The target is a DUF465 domain-containing protein from Microvirga, possibly a single domain of it.

Target sequence: MSTHVDYQPVQSASGPRRIYSPDLLPHMQSLLAEIADLDCALEKDLQATKNSSYSEAHKSELIQELKRRHRERHTPIAMELAALEKKVAQELQL

Starting nanobody (VHH), numbered sequentially along the chain: EVQLVESGGGLVQPGGSLRLSCTASGMIFNIFFQGWYRQAPGNQRELAATIMRSGLIIYADSVKGRFTISRDKNTVYLQMNSLKPEDTAVYYCHLIEKESGDYFGPYWGQGTQVTVSS

All structures and binding changes are computed rather than measured, and reflect how a prediction rates each variant's interface.

The first candidate is T50S+Y103L. In the starting template, CDR2 residue T50 packs against target L32, and CDR3 residue Y103 against target A78 and M79. The predicted effect on binding, judged against the template, is a reduction. The pose shifts: S50 has no stable contact, L103 meets target A78 and A82, and binder F33 leaves target I35 and L81. The smaller side chains may cover this nonpolar surface less well.

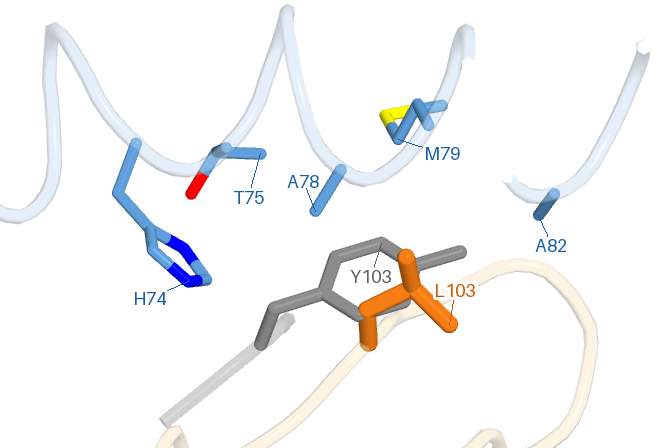
Y103L near target A78, M79 and A82, with the old side chain gray, the new one orange and target residues blue, as in all close-ups. The close-ups each come from a single predicted structure, whose polar contacts are dashed; the text follows the consensus of the predictions, so the two can differ.

R53N+L56I+Y103W alters two loops. In CDR2, R53 only grazes target E85 and L56 lies against target M28, E85, V88 and L94, while Y103 rests on target A78 and M79. If these mutations go ahead, the template is expected to be matched as a binder, so it stays. N53 remains marginal, I56 trades target M28 for A89, and the larger W103 also reaches target H74 and T75. The wider aromatic contact brings no evident net gain.

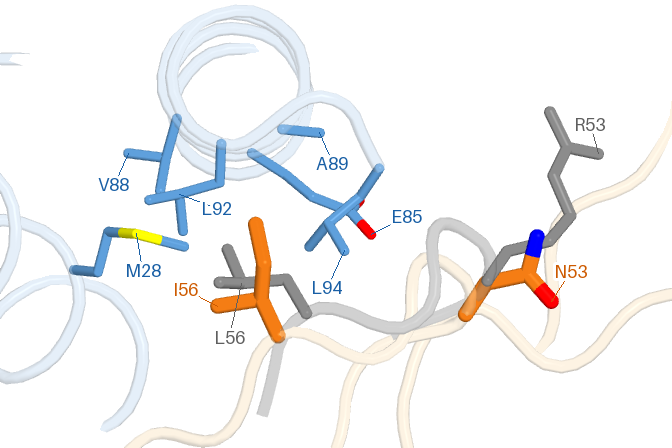
L56I and R53N with target M28, E85, V88, A89 and L94.

F32W+F33H+L56G replaces CDR1 residues F32, which contacts target A78, L81 and A82, and F33, which contacts target L32, I35 and L81, along with L56 on the patch around target V88. Predicted binding worsens sharply. No reliable pose emerges, so the new contacts are unknown. Enlarging one ring, making the other polar and deleting the leucine side chain may together disturb too much hydrophobic packing.

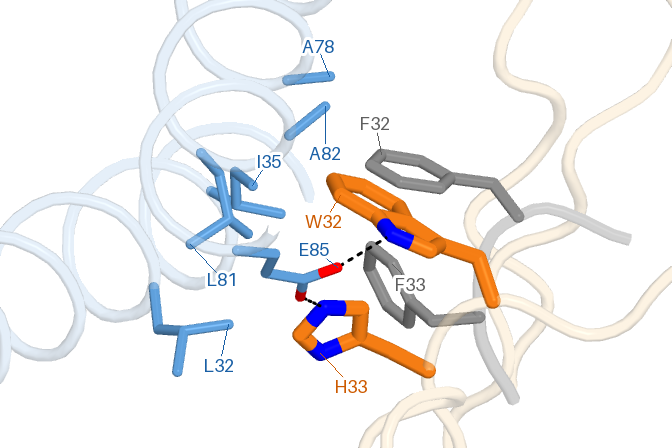
F32W and F33H with target L32, I35, A78, L81 and A82.

In R53S+I96L, the arginine being replaced lies at the fringe of target E85, and CDR3 residue I96 packs against target H74. Following these mutations, modelled binding is enhanced, and the candidate becomes the template. S53 hydrogen-bonds to target E85 through both backbone and side chain, and L96 keeps the contact with target H74, although framework R45 loses its salt bridge to target E43. A short hydroxyl side chain plausibly suits the carboxylate, but its contribution is not isolated.

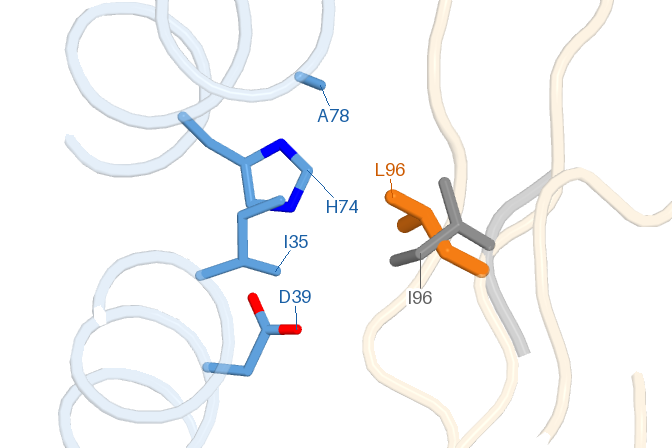
I96L with target I35, D39, H74 and A78.

L56V+P106S shortens the leucine that touches target M28, E85, V88 and L94, and replaces a CDR3 proline resting on target D39. With this pair, the binder is predicted to grip the target better, and both mutations are carried forward. V56 contacts target Y7 and V88, while S106 hydrogen-bonds to target D39, which proline cannot do. The pose shifts, bringing binder F33 and M52 onto target M28 and taking binder Y37 and T50 off target L32. The gain may come from the new bond, the reseating or both.

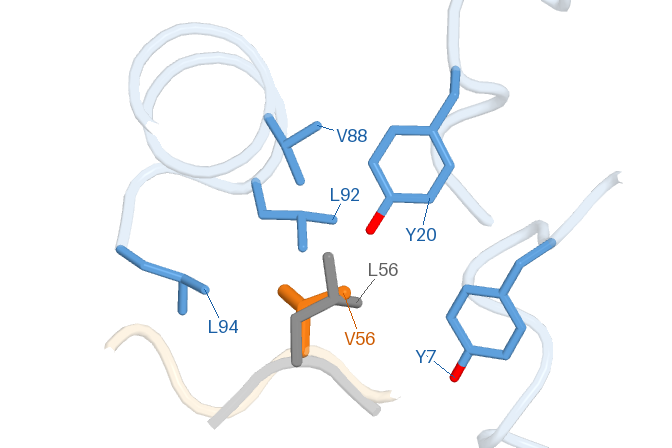
L56V with target Y7, Y20, V88, L92 and L94, the old binder laid onto the new pose.

L96E+F104M changes CDR3, where L96 now only brushes target I35, H74 and L81, and F104 covers target A78, M79 and A82. In terms of predicted binding, the candidate is far inferior to the template. In a shifted pose, E96 hydrogen-bonds to target H74, but M104 leaves the phenylalanine's patch and scarcely reaches that histidine. Lost aromatic packing and a carboxylate placed near nonpolar residues are both plausible costs.

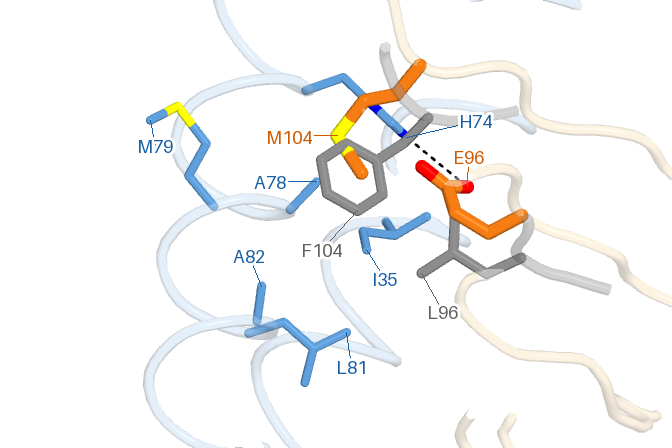
F104M and L96E with target I35, H74, A78, M79, L81 and A82.

F104Q+S106L replaces the ring lying on target A78, M79 and A82 and the serine bonded to target D39. Relative to the template, the computed effect is a large reduction in binding. The pose moves again, Q104 finds no lasting partner, and L106 lies against target D39 with no side-chain donor to offer it. Both this candidate and the previous one give up F104, which suggests that the ring matters, though neither tests it alone.

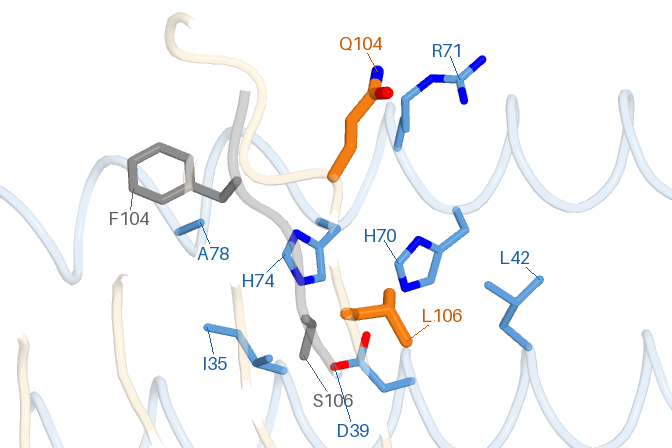
S106L and F104Q with target I35, D39, L42, H70, H74 and A78.

M52F+S54N concerns CDR2, where M52 packs against target M28 and E85, and S54 hydrogen-bonds to the same glutamate. If the pair is introduced, the template is expected to remain the better binder. F52 adds target L81 and N54 keeps the hydrogen bond, but binder F33 loses target M28. The rigid ring may crowd its neighbor, although the contacts do not clearly explain the decline.

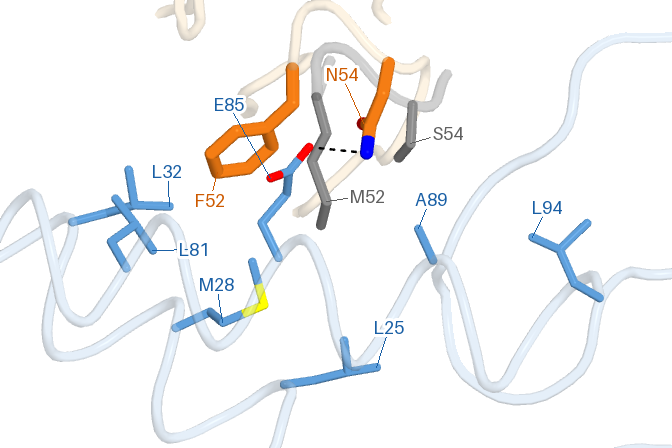
M52F and S54N with target M28, L32, L81 and E85.

F33A+D102T+Y103D replaces F33, now on target M28, L32 and L81, together with CDR3 residues D102, on target M79, and Y103, on target R71. Predicted binding holds, and the template is kept. A33 makes no persistent contact, T102 stays on target M79, and D103 hardly reaches target R71. Binder T50 and M52 pick up target L32 and L81, respectively, which may compensate for the missing F33 ring.

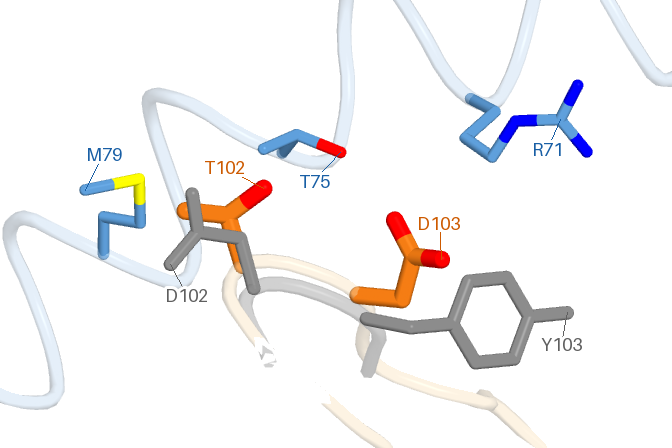
D102T and Y103D with target R71, T75 and M79.

In F32S+S54I, the outgoing phenylalanine contacts target L81, A82 and E85, and the outgoing serine bonds to target E85. After these mutations, modelled binding is essentially unaltered. S32 is barely in contact, but I54 packs against target V88, A89 and L94, and binder K98 forms a salt bridge with target E85. These gains may offset the lost ring and hydrogen bond.

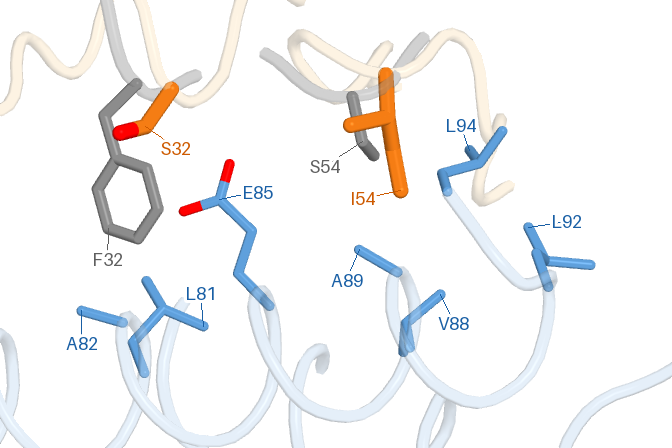
S54I and F32S with target L81, A82, E85, V88, A89 and L94.

S54R+I57L+Y103D changes the serine bonded to target E85, a CDR2 isoleucine that skims target Y7, and the tyrosine on target R71. With these mutations, the binder is expected to grip about as well as the template. R54 forms a salt bridge with target E85 and lies along target A89 and L94, while L57 and D103 have no regular partners. The charge pairing is chemically apt, but its benefit may be small or cancelled by the other changes.

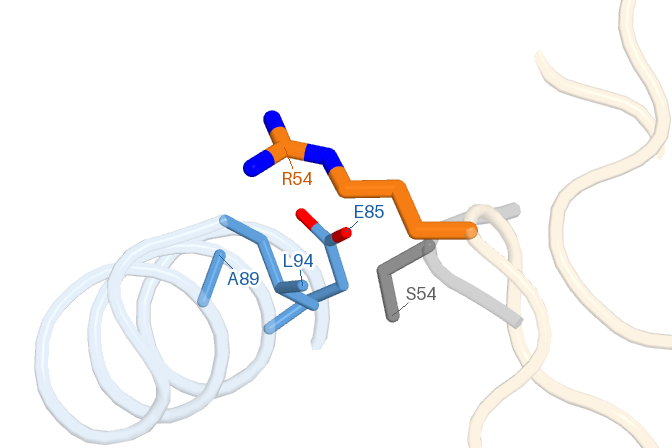
S54R with target E85, A89 and L94.

S54G+D102P removes the hydroxyl bonded to target E85 and the aspartate lying on target M79. For predicted binding, this puts the candidate on par with the template. G54 loses contact and P102 only grazes target T75, while binder K98 pairs with target E85 and binder M52 gains target V88. The serine's bond appears dispensable, perhaps because the glutamate finds another partner.

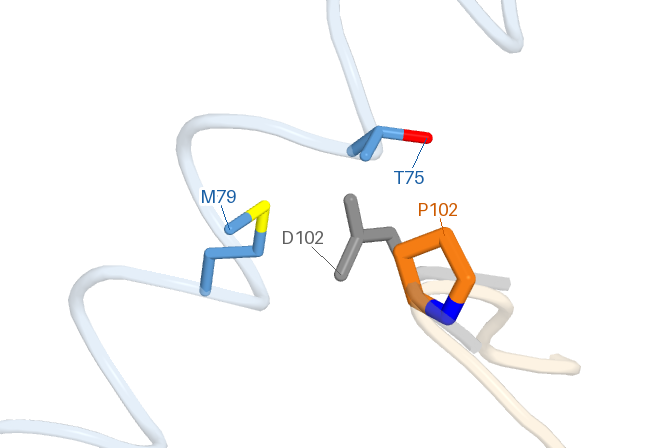
D102P with target T75 and M79.

N30G+M52T+S54R combines a CDR1 position that has no stable target contact with M52, on target M28 and E85, and S54, bonded to target E85. The predicted effect on binding is an improvement, and this candidate becomes the template. G30 stays out of contact. T52 hydrogen-bonds to target E85, R54 forms a salt bridge with it and packs along target K86 and A89, and binder F33 and V56 also close on the glutamate. Since S54R gave no net gain in its earlier combination, the benefit may depend on threonine and arginine engaging E85 together, though an indirect effect of G30 is possible.

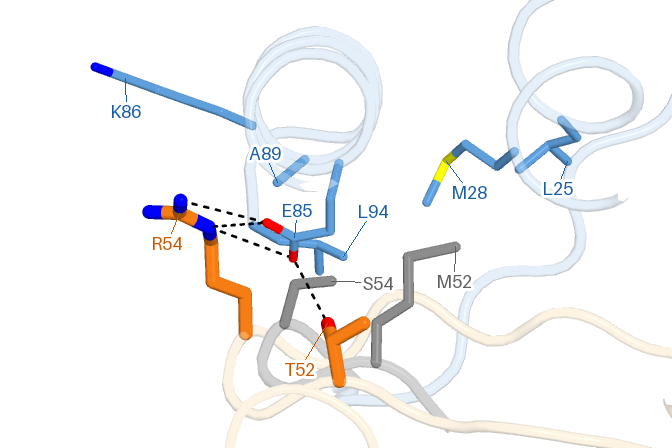
S54R and M52T with target M28, E85, K86 and A89.

F33S+I58K replaces F33, which spans target M28, L32, L81 and E85, and CDR2 residue I58, which packs against target L25, M28 and Q29. If both go ahead, the template is predicted to be by far the better binder. The pose shifts, S33 disengages, K58 retains only target Q29, and binder Y59 loses its backbone hydrogen bond to that glutamine. Because F33A was tolerated in an earlier combination, a charged lysine at this largely nonpolar patch is the likelier cause.

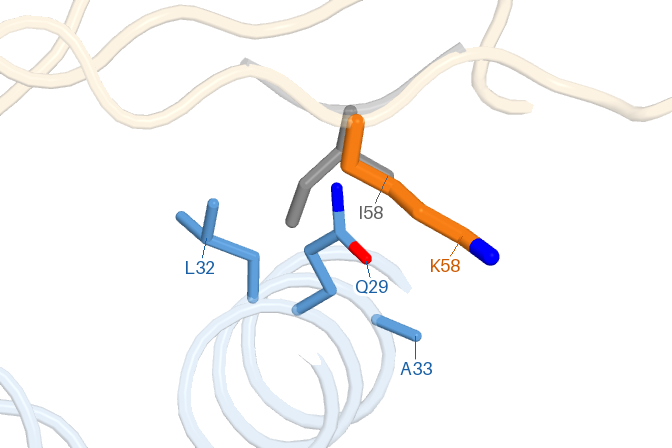
I58K with target Q29, L32 and A33, the old binder laid onto the new pose.

T52R+S106H enlarges two small residues, hydrogen-bonded to target E85 and D39, respectively. Computed binding worsens greatly. R52 forms a salt bridge with target E85, but binder R54 loses its own, and binder F33 leaves target L32. H106 still bonds to target D39 and also touches target H70. The two arginines seem to compete for one carboxylate, and the added bulk at either site may hinder a close fit.

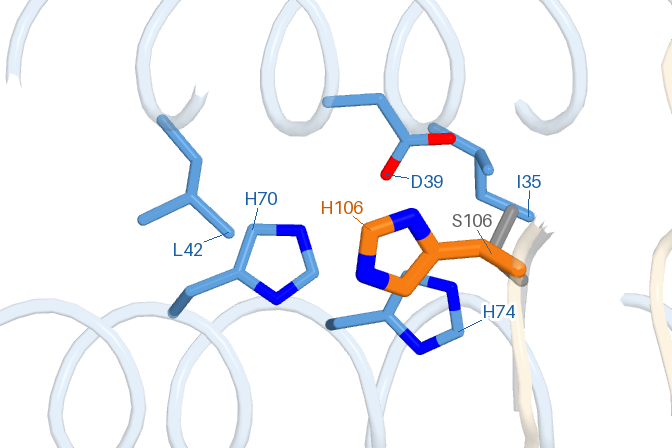
S106H with target I35, D39, L42, H70 and H74.

F33M+S106P exchanges the ring on target M28, L32, L81 and E85 for a flexible chain, and returns the serine bonded to target D39 to proline. Following these mutations, predicted binding is reduced. M33 keeps only target L32 and L81, P106 packs against target I35 and D39 without the hydrogen bond, and framework R45 loses target C40 and E43. The result is consistent with a useful role for the serine hydroxyl.

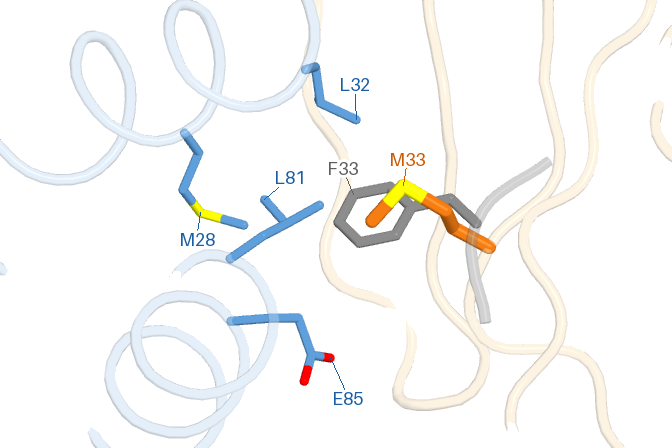
F33M with target M28, L32, L81 and E85.

H94K+S106R places two basic residues in CDR3, where H94 is in slight contact with target D39 and S106 hydrogen-bonds to it. With them, the binder is modelled to grip the target less well. Both K94 and R106 form salt bridges with target D39, but framework W108 loses its hydrogen bond there, framework R45 its bridge to target E43, and binder F104 its contact with target A82. The long side chains apparently displace existing interactions.

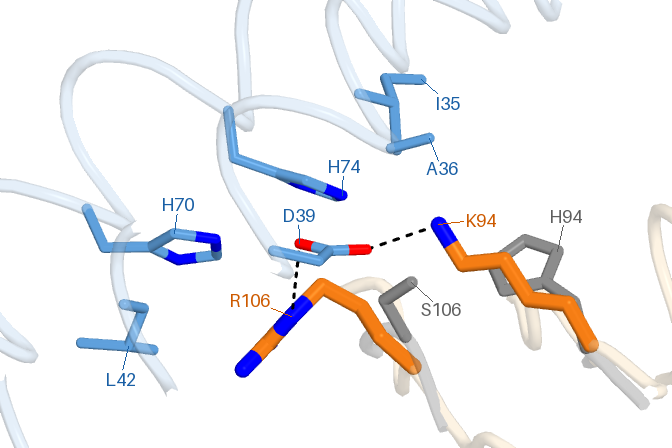
S106R and H94K with target I35, A36, D39, H70 and H74.

F33N+G101P replaces the phenylalanine on target M28, L32, L81 and E85, and a CDR3 glycine with no steady partner. As a binder, the candidate is predicted to be level with the template, which is retained. N33 only brushes target L32, and P101 target M79. Binder F32 takes up target L81 and binder S106 gains a hydrogen bond to target H74, so other residues may again be covering for the lost ring.

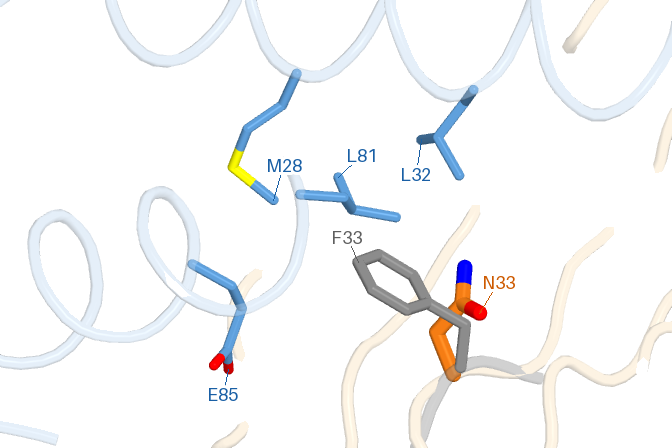
F33N with target M28, L32, L81 and E85.

F32Y+R54L+V56I changes three residues around target E85. F32 contacts it and target A82, R54 forms a salt bridge with it and lies along target K86 and A89, and V56 touches it and target V88 and A89. The expected effect on binding, set against the template, is a reduction. L54 keeps packing and makes a backbone hydrogen bond to target E85 but cannot pair with its charge, while Y32, I56 and binder F33 all lose contact with it. Loosening this whole cluster probably accounts for the decline.

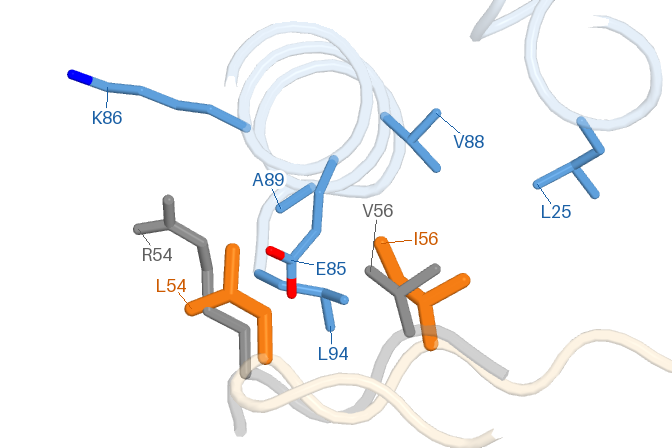
V56I and R54L with target E85, K86, V88 and A89.

The best design overall is the template established by N30G+M52T+S54R, which also carries R53S+I96L and L56V+P106S. It is predicted to bind far better than the starting nanobody, and its interface is modelled with confidence.

Final sequence: EVQLVESGGGLVQPGGSLRLSCTASGMIFGIFFQGWYRQAPGNQRELAATITSRGVIIYADSVKGRFTISRDKNTVYLQMNSLKPEDTAVYYCHLLEKESGDYFGSYWGQGTQVTVSS

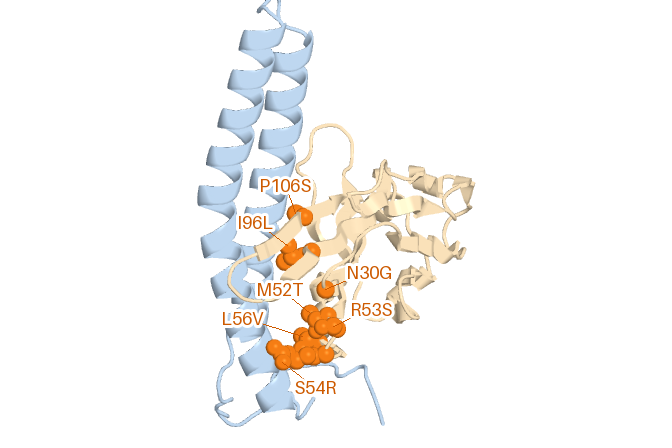
The final complex, with the target pale blue, the binder pale orange and side chains that differ from the start shown as orange spheres.

The predictions favor a binder that covers the nonpolar faces of the target's helices and gives the acidic residues E85 and D39 well-fitted partners. At target E85, the preferred arrangement is a small hydroxyl residue at binder position 52, arginine at 54 and a compact valine alongside at 56, with serine at 53 retained from an earlier gain. At target D39, it is a small hydrogen-bond donor, binder S106, next to framework W108, with framework R45 pairing with target E43. The nonpolar anchors appear to be binder F104 on target A78, M79 and A82, and binder I58 on target L25, M28 and Q29. Binder F32 and F33 add packing, but each can be lost in some combinations without predicted cost, and positions 102 and 103 are fairly permissive.

The predictions disfavor combinations that remove the F104 ring, put a charge at binder position 58 or 96, place a bulky residue at 52, or crowd long basic side chains around one target carboxylate. Because the mutations were always made in groups, these preferences are inferences about individual positions.